A nanobody against RuvC, one round at a time

The starting design is a 113-residue nanobody set against RuvC, a crossover junction endodeoxyribonuclease from Actinomycetes. Every structure and outcome here comes from computer prediction, and none from a laboratory measurement.

Target: MRVVGVDPGLTMCGLAAVDVETNRRATLVDVTVVGTPPDVPLDKRLLAIAEGIDAWLDRHEPDVVAIERVFSQLNVSTVMGTAQASGIVIAAAARRGIPVALHTP

Starting design: DVQLQASGGGSVQAGGSLRLSCVASQNNIFANYVGWYRQVPGSQRERVALILGRYKEYAGSVEGRFTISRDNAKNSIYLQMNNLKPEDSAVYYCRAFFPREYWGQGTQVTVSS

Numbering is sequential along each chain, without an antibody scheme. The binder's Y33, R95 and F97 gather around P37 in a target loop, while its Y37, R47 and R95 make polar contacts with target D39. Binder N32 and F98 meet a target strand at V33, and CDR2 reaches a target helix at K44, A48 and E51. Each round alters the parent, the best design so far. Replacements are always in the binder.

1. Q: What does F97I/F98M/P99E in CDR3 do? A: The modelled interaction is about the same, so the parent stays. I97 keeps only target P37 from the broad patch F97 covered, and M98 merely grazes the strand. Binder R54 gains packing on target E51, but the contacts do not clearly explain why the losses cost so little.

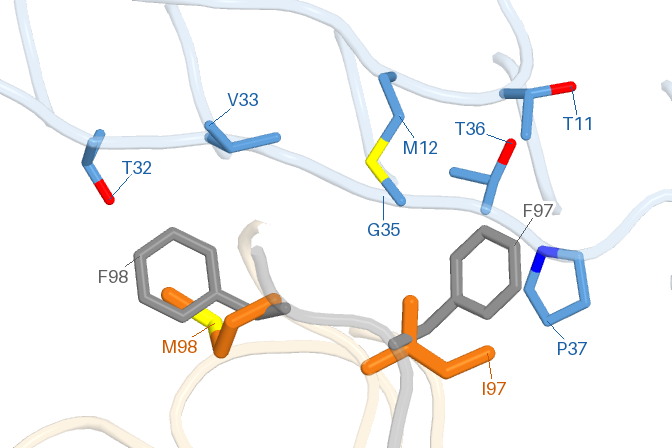
F97I/F98M near target T11, V33 and P37, with old side chains gray, new ones orange and target residues blue. Dashes in these pictures mark polar contacts in a single prediction; the text follows the consensus of the predictions, so the two can differ.

2. Q: What about A31K in CDR1? A: The modelled interaction gets stronger, and this becomes the parent. Neither alanine nor lysine touches the target steadily. Binder R47 gains packing on target D39, so any benefit seems indirect.

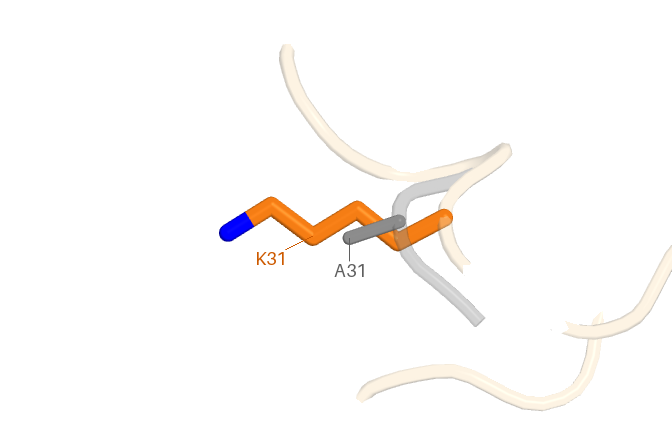
A31K, with no target residue close enough to draw.

3. Q: How does N32G/F98Y/P99A, across CDR1 and CDR3, fare? A: It weakens the modelled interaction and is dropped. G32 gives up asparagine's faint contacts, while Y98 still rests on target V33. Binder R47 and R95 lose packing on the target loop, though no single replacement can be blamed.

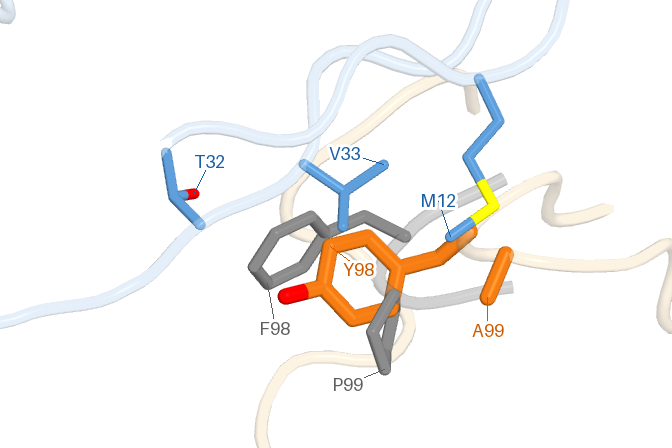
F98Y/P99A near target M12, T32 and V33.

4. Q: What follows from F97Y/F98H/P99G in CDR3? A: The modelled interaction gets much weaker, and the parent stands. No reliable pose emerges, so new contacts cannot be read. Exchanging rigid proline for flexible glycine beside a more polar ring might unsettle the loop.

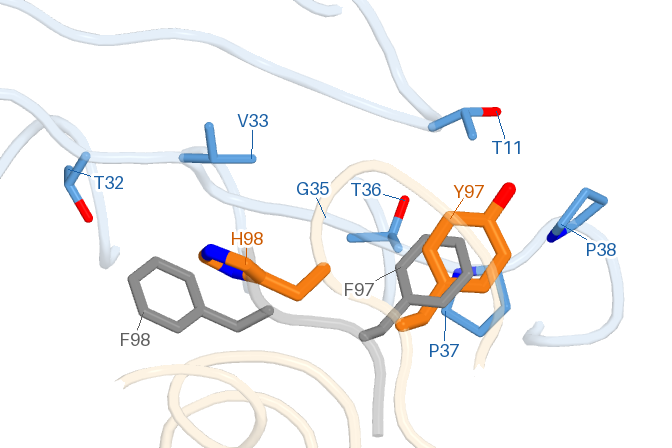
F97Y/F98H near target T11, V33 and P37.

5. Q: And F97Y/F98A/R100K, in the same loop? A: A weaker modelled interaction leaves the parent in place. Y97 covers much of the old patch, but small A98 cannot reach target V33, and K100 loses a light touch on target M12. Binder R95 also stops packing on target P37.

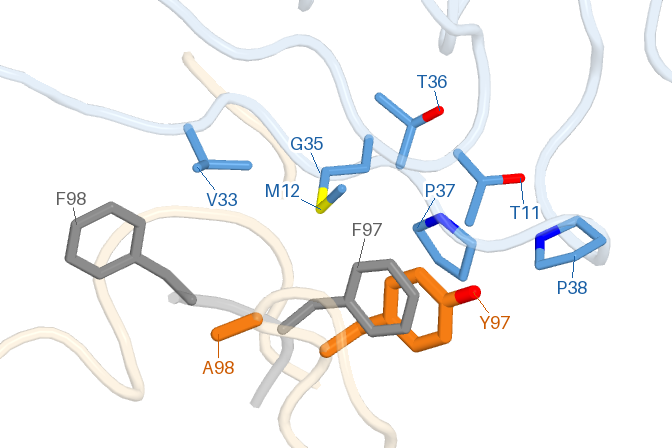
F97Y/F98A near target M12, V33 and P37.

6. Q: What happens with L52F in CDR2 and R95Q/F97P in CDR3? A: The modelled interaction weakens, and the set is discarded. The pose shifts, with F52 leaving target K44 for P37 and V40. Neutral Q95 loses the salt bridge to target D39, and P97 loses the ring's packing, which the larger side chain at 52 apparently cannot offset.

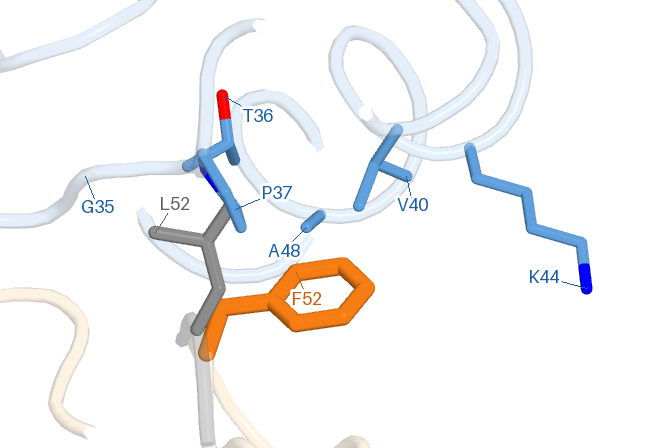
L52F near target T36, P37, K44 and A48, with the old binder laid onto the new pose.

7. Q: Where does N32K/R95Y/F98L, in CDR1 and CDR3, lead? A: To a far weaker modelled interaction, so nothing carries forward. The binder cannot be placed with confidence. Tyrosine lacks the charge that paired R95 with target D39, a plausible cost, though the other replacements may share the blame.

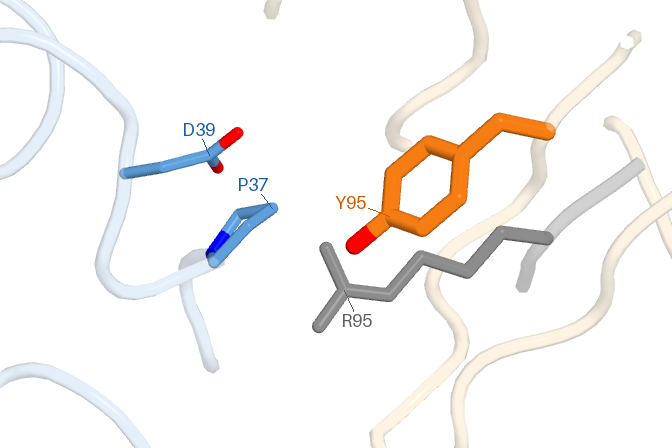
R95Y near target P37 and D39.

8. Q: What is the effect of N32D in CDR1 with P99A in CDR3? A: The modelled interaction strengthens, giving a new parent. Where N32 only brushed the strand, D32 packs on target V34 and G35 and hydrogen-bonds to the G35 backbone. Binder K31 now bonds to the target V33 backbone, while A99 stays peripheral. A closer fit to the strand may outweigh the hydrogen bonds lost at target D39.

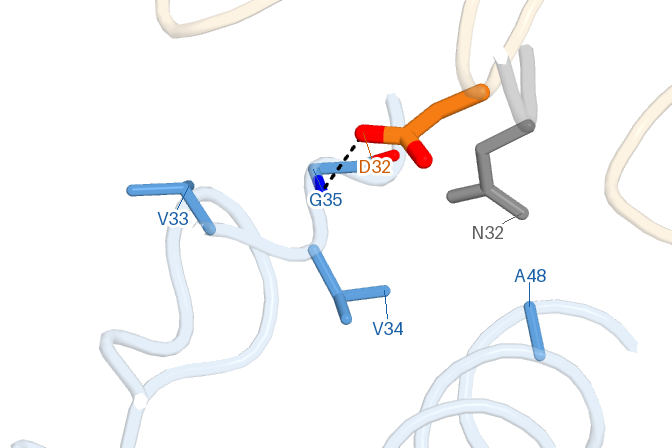
N32D near target V33, V34, G35 and A48.

9. Q: What does F97M do alone in CDR3? A: It makes the modelled interaction weaker and is rejected. F97 lay against target T11, T36, P37 and P38, whereas methionine holds only P37. Although hydrogen bonds to target D39 return, a flat ring seems to fill this surface better than a flexible chain.

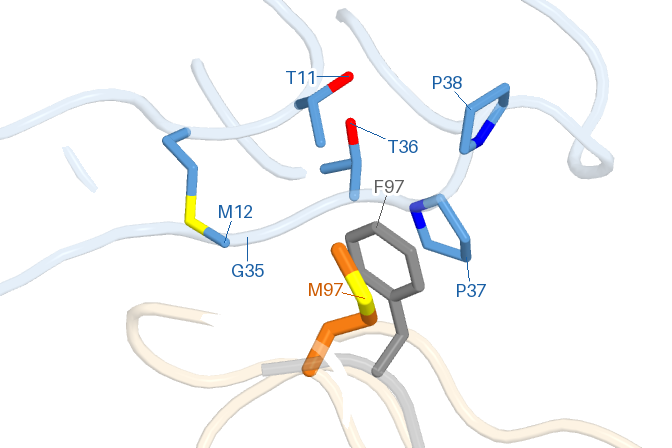
F97M near target T11, T36, P37 and P38.

10. Q: How about K31V/R54Y/Y55Q, in CDR1 and CDR2? A: The modelled interaction is much weaker, and the parent remains. V31 loses the hydrogen bond to target V33. Y54 still touches target E51 but cannot form arginine's salt bridge. Those losses may outweigh the new contacts that binder Q55 and E57 make with target K44.

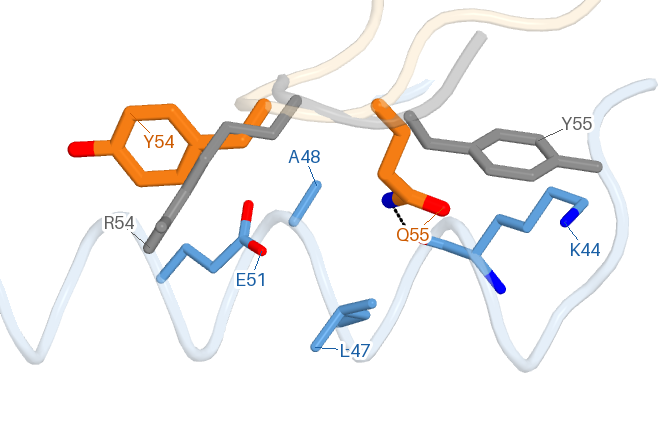
R54Y/Y55Q near target K44, L47, A48 and E51.

11. Q: What comes of D32N in CDR1 with G53T/E57D in CDR2? A: A stronger modelled interaction makes this the parent. The restored N32 bonds to the backbone of target V33 instead of G35. T53 packs on target E51, which glycine hardly touched, and bonds to it through the backbone. D57 forms a salt bridge with target K44, where E57 had no steady contact. The fuller grip on the helix probably helps.

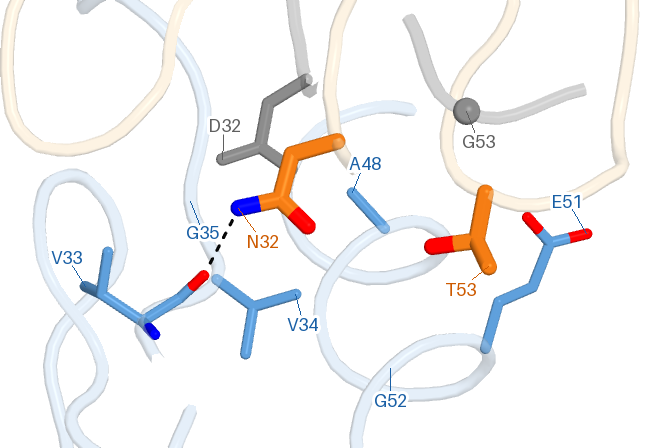
D32N/G53T near target V33, G35 and E51.

12. Q: What does Y33W/V34G in CDR1 do together with Y55S in CDR2? A: The modelled interaction gets much stronger, and all three carry forward. W33 packs on target P37 alone, where tyrosine also met T36 and V40. Binder position 34 has no steady contact either way. Small, polar S55 gives up packing on target K44 and L47 but adds a hydrogen bond to E51, and binder R47 settles against target P41 and K44. The binder may be seated better, though these contacts hardly explain so large a gain.

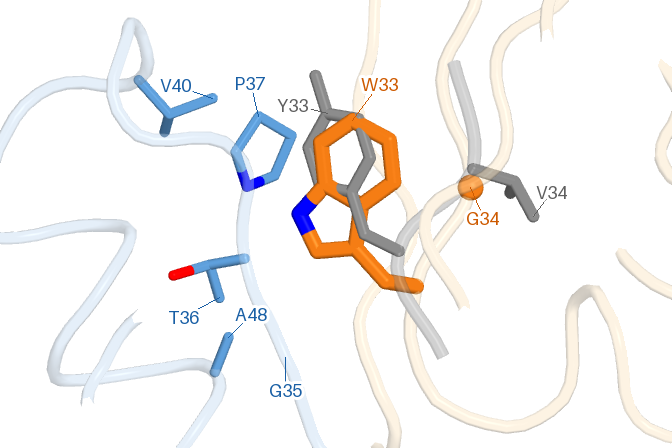
Y33W/V34G near target T36, P37 and V40.

13. Q: How does CDR2 respond to L52R/T53I/S55P? A: The modelled interaction weakens sharply, so the parent is kept. No trustworthy pose results. Arginine puts a charge where leucine packed on target L47 and A48, and proline lacks the hydroxyl and backbone NH that serine can offer target E51. Either could be disruptive.

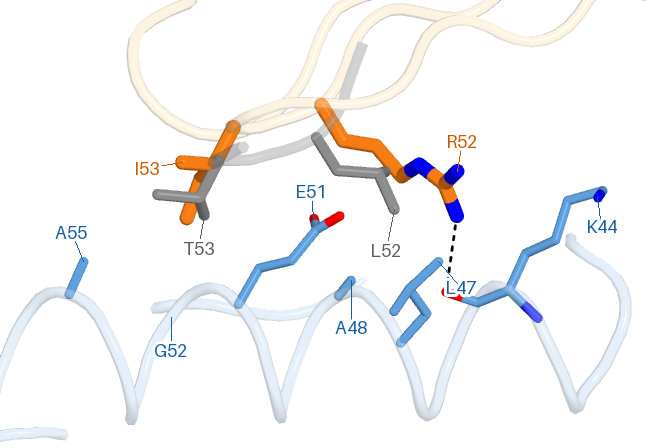
L52R/T53I near target L47, A48 and E51.

14. Q: What about W33V alone in CDR1? A: The modelled interaction gets weaker, and tryptophan stays. Valine touches target T36 instead of P37, and binder F97 loses target T11. New hydrogen bonds elsewhere do not compensate, suggesting that a large ring against the proline matters.

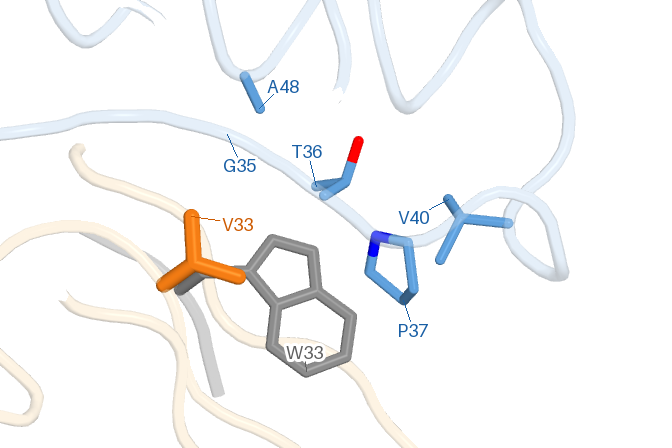
W33V near target T36 and P37.

15. Q: What does N32Y in CDR1 with D57E in CDR2 change? A: The modelled interaction holds about level, and the parent is retained. Y32 adds packing and a hydrogen bond at target T32, to no evident benefit. E57 keeps the salt bridge to target K44, so either acid appears to serve here.

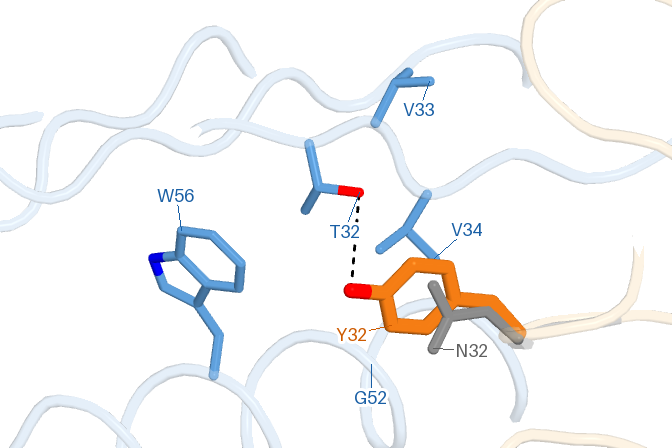
N32Y near target T32, V33 and V34.

16. Q: What happens with F97Y alone in CDR3? A: The modelled interaction is essentially unchanged, and F97 stays. Both rings cover target T11, G35, T36 and P37. This suggests that the setbacks in rounds 4 and 5 came from the accompanying replacements, although their parent was different.

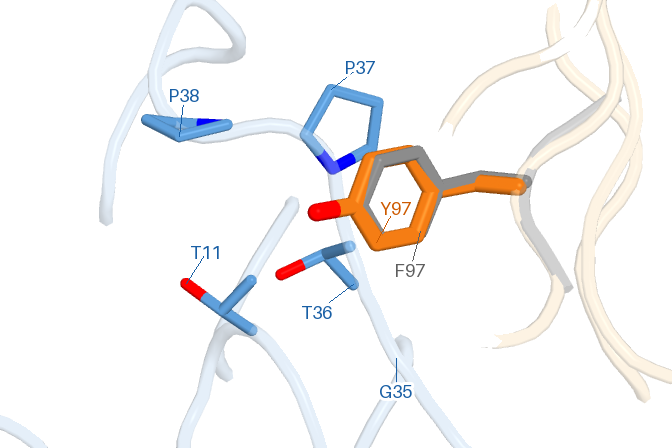
F97Y near target T11, G35, T36 and P37.

17. Q: And D57I in CDR2 with F97V in CDR3? A: The modelled interaction becomes far weaker, and neither is kept. I57 still packs on target K44 but has no charge for a salt bridge. The shorter V97 misses target T11, and binder T53 loses its backbone bond to target E51. Losses on both helix and loop probably add up.

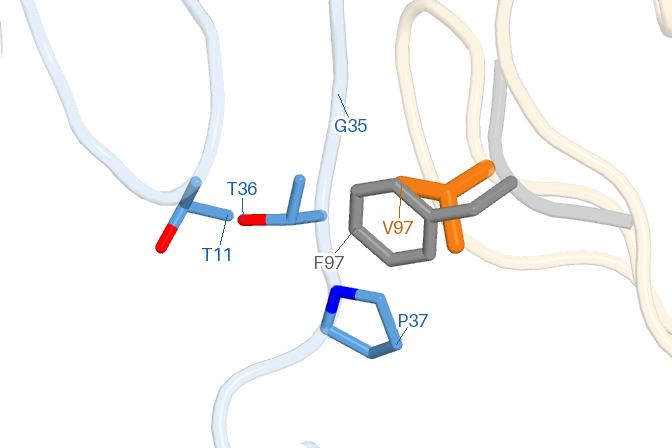
F97V near target T11, G35, T36 and P37.

The best design is that of round 12, with a confidently predicted interface and a modelled interaction much stronger than at the start. It carries A31K/Y33W/V34G/G53T/Y55S/E57D/P99A.

Final design: DVQLQASGGGSVQAGGSLRLSCVASQNNIFKNWGGWYRQVPGSQRERVALILTRSKDYAGSVEGRFTISRDNAKNSIYLQMNNLKPEDSAVYYCRAFFAREYWGQGTQVTVSS

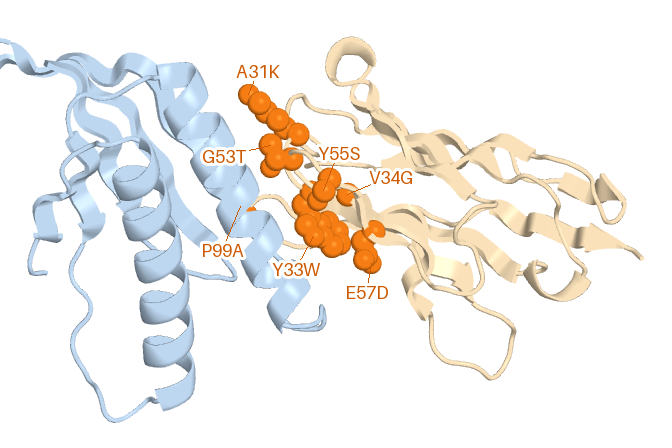
The final complex, with the target pale blue, the binder pale orange and side chains that differ from the start as orange spheres.

At the target loop around P37, the predictions favor aromatic rings: tryptophan at binder position 33, and phenylalanine or tyrosine at 97. Shrinking W33 to valine or swapping F97 for methionine weakens predicted binding, although isoleucine at 97 is tolerated in one early combination. They also favor keeping binder R95 opposite target D39.

Along the target helix, the favored arrangement has binder L52 on target L47 and A48, small polar T53 and S55 at target E51, R54 paired with target D58, and an acid at 57 facing target K44. These preferences rest on combined replacements and are less certain. Binder position 32, beside the target strand, accepts asparagine, aspartate or tyrosine. The predictions discourage combinations that remove the charges at 54, 57 or 95, or that bring arginine and proline into 52 and 55.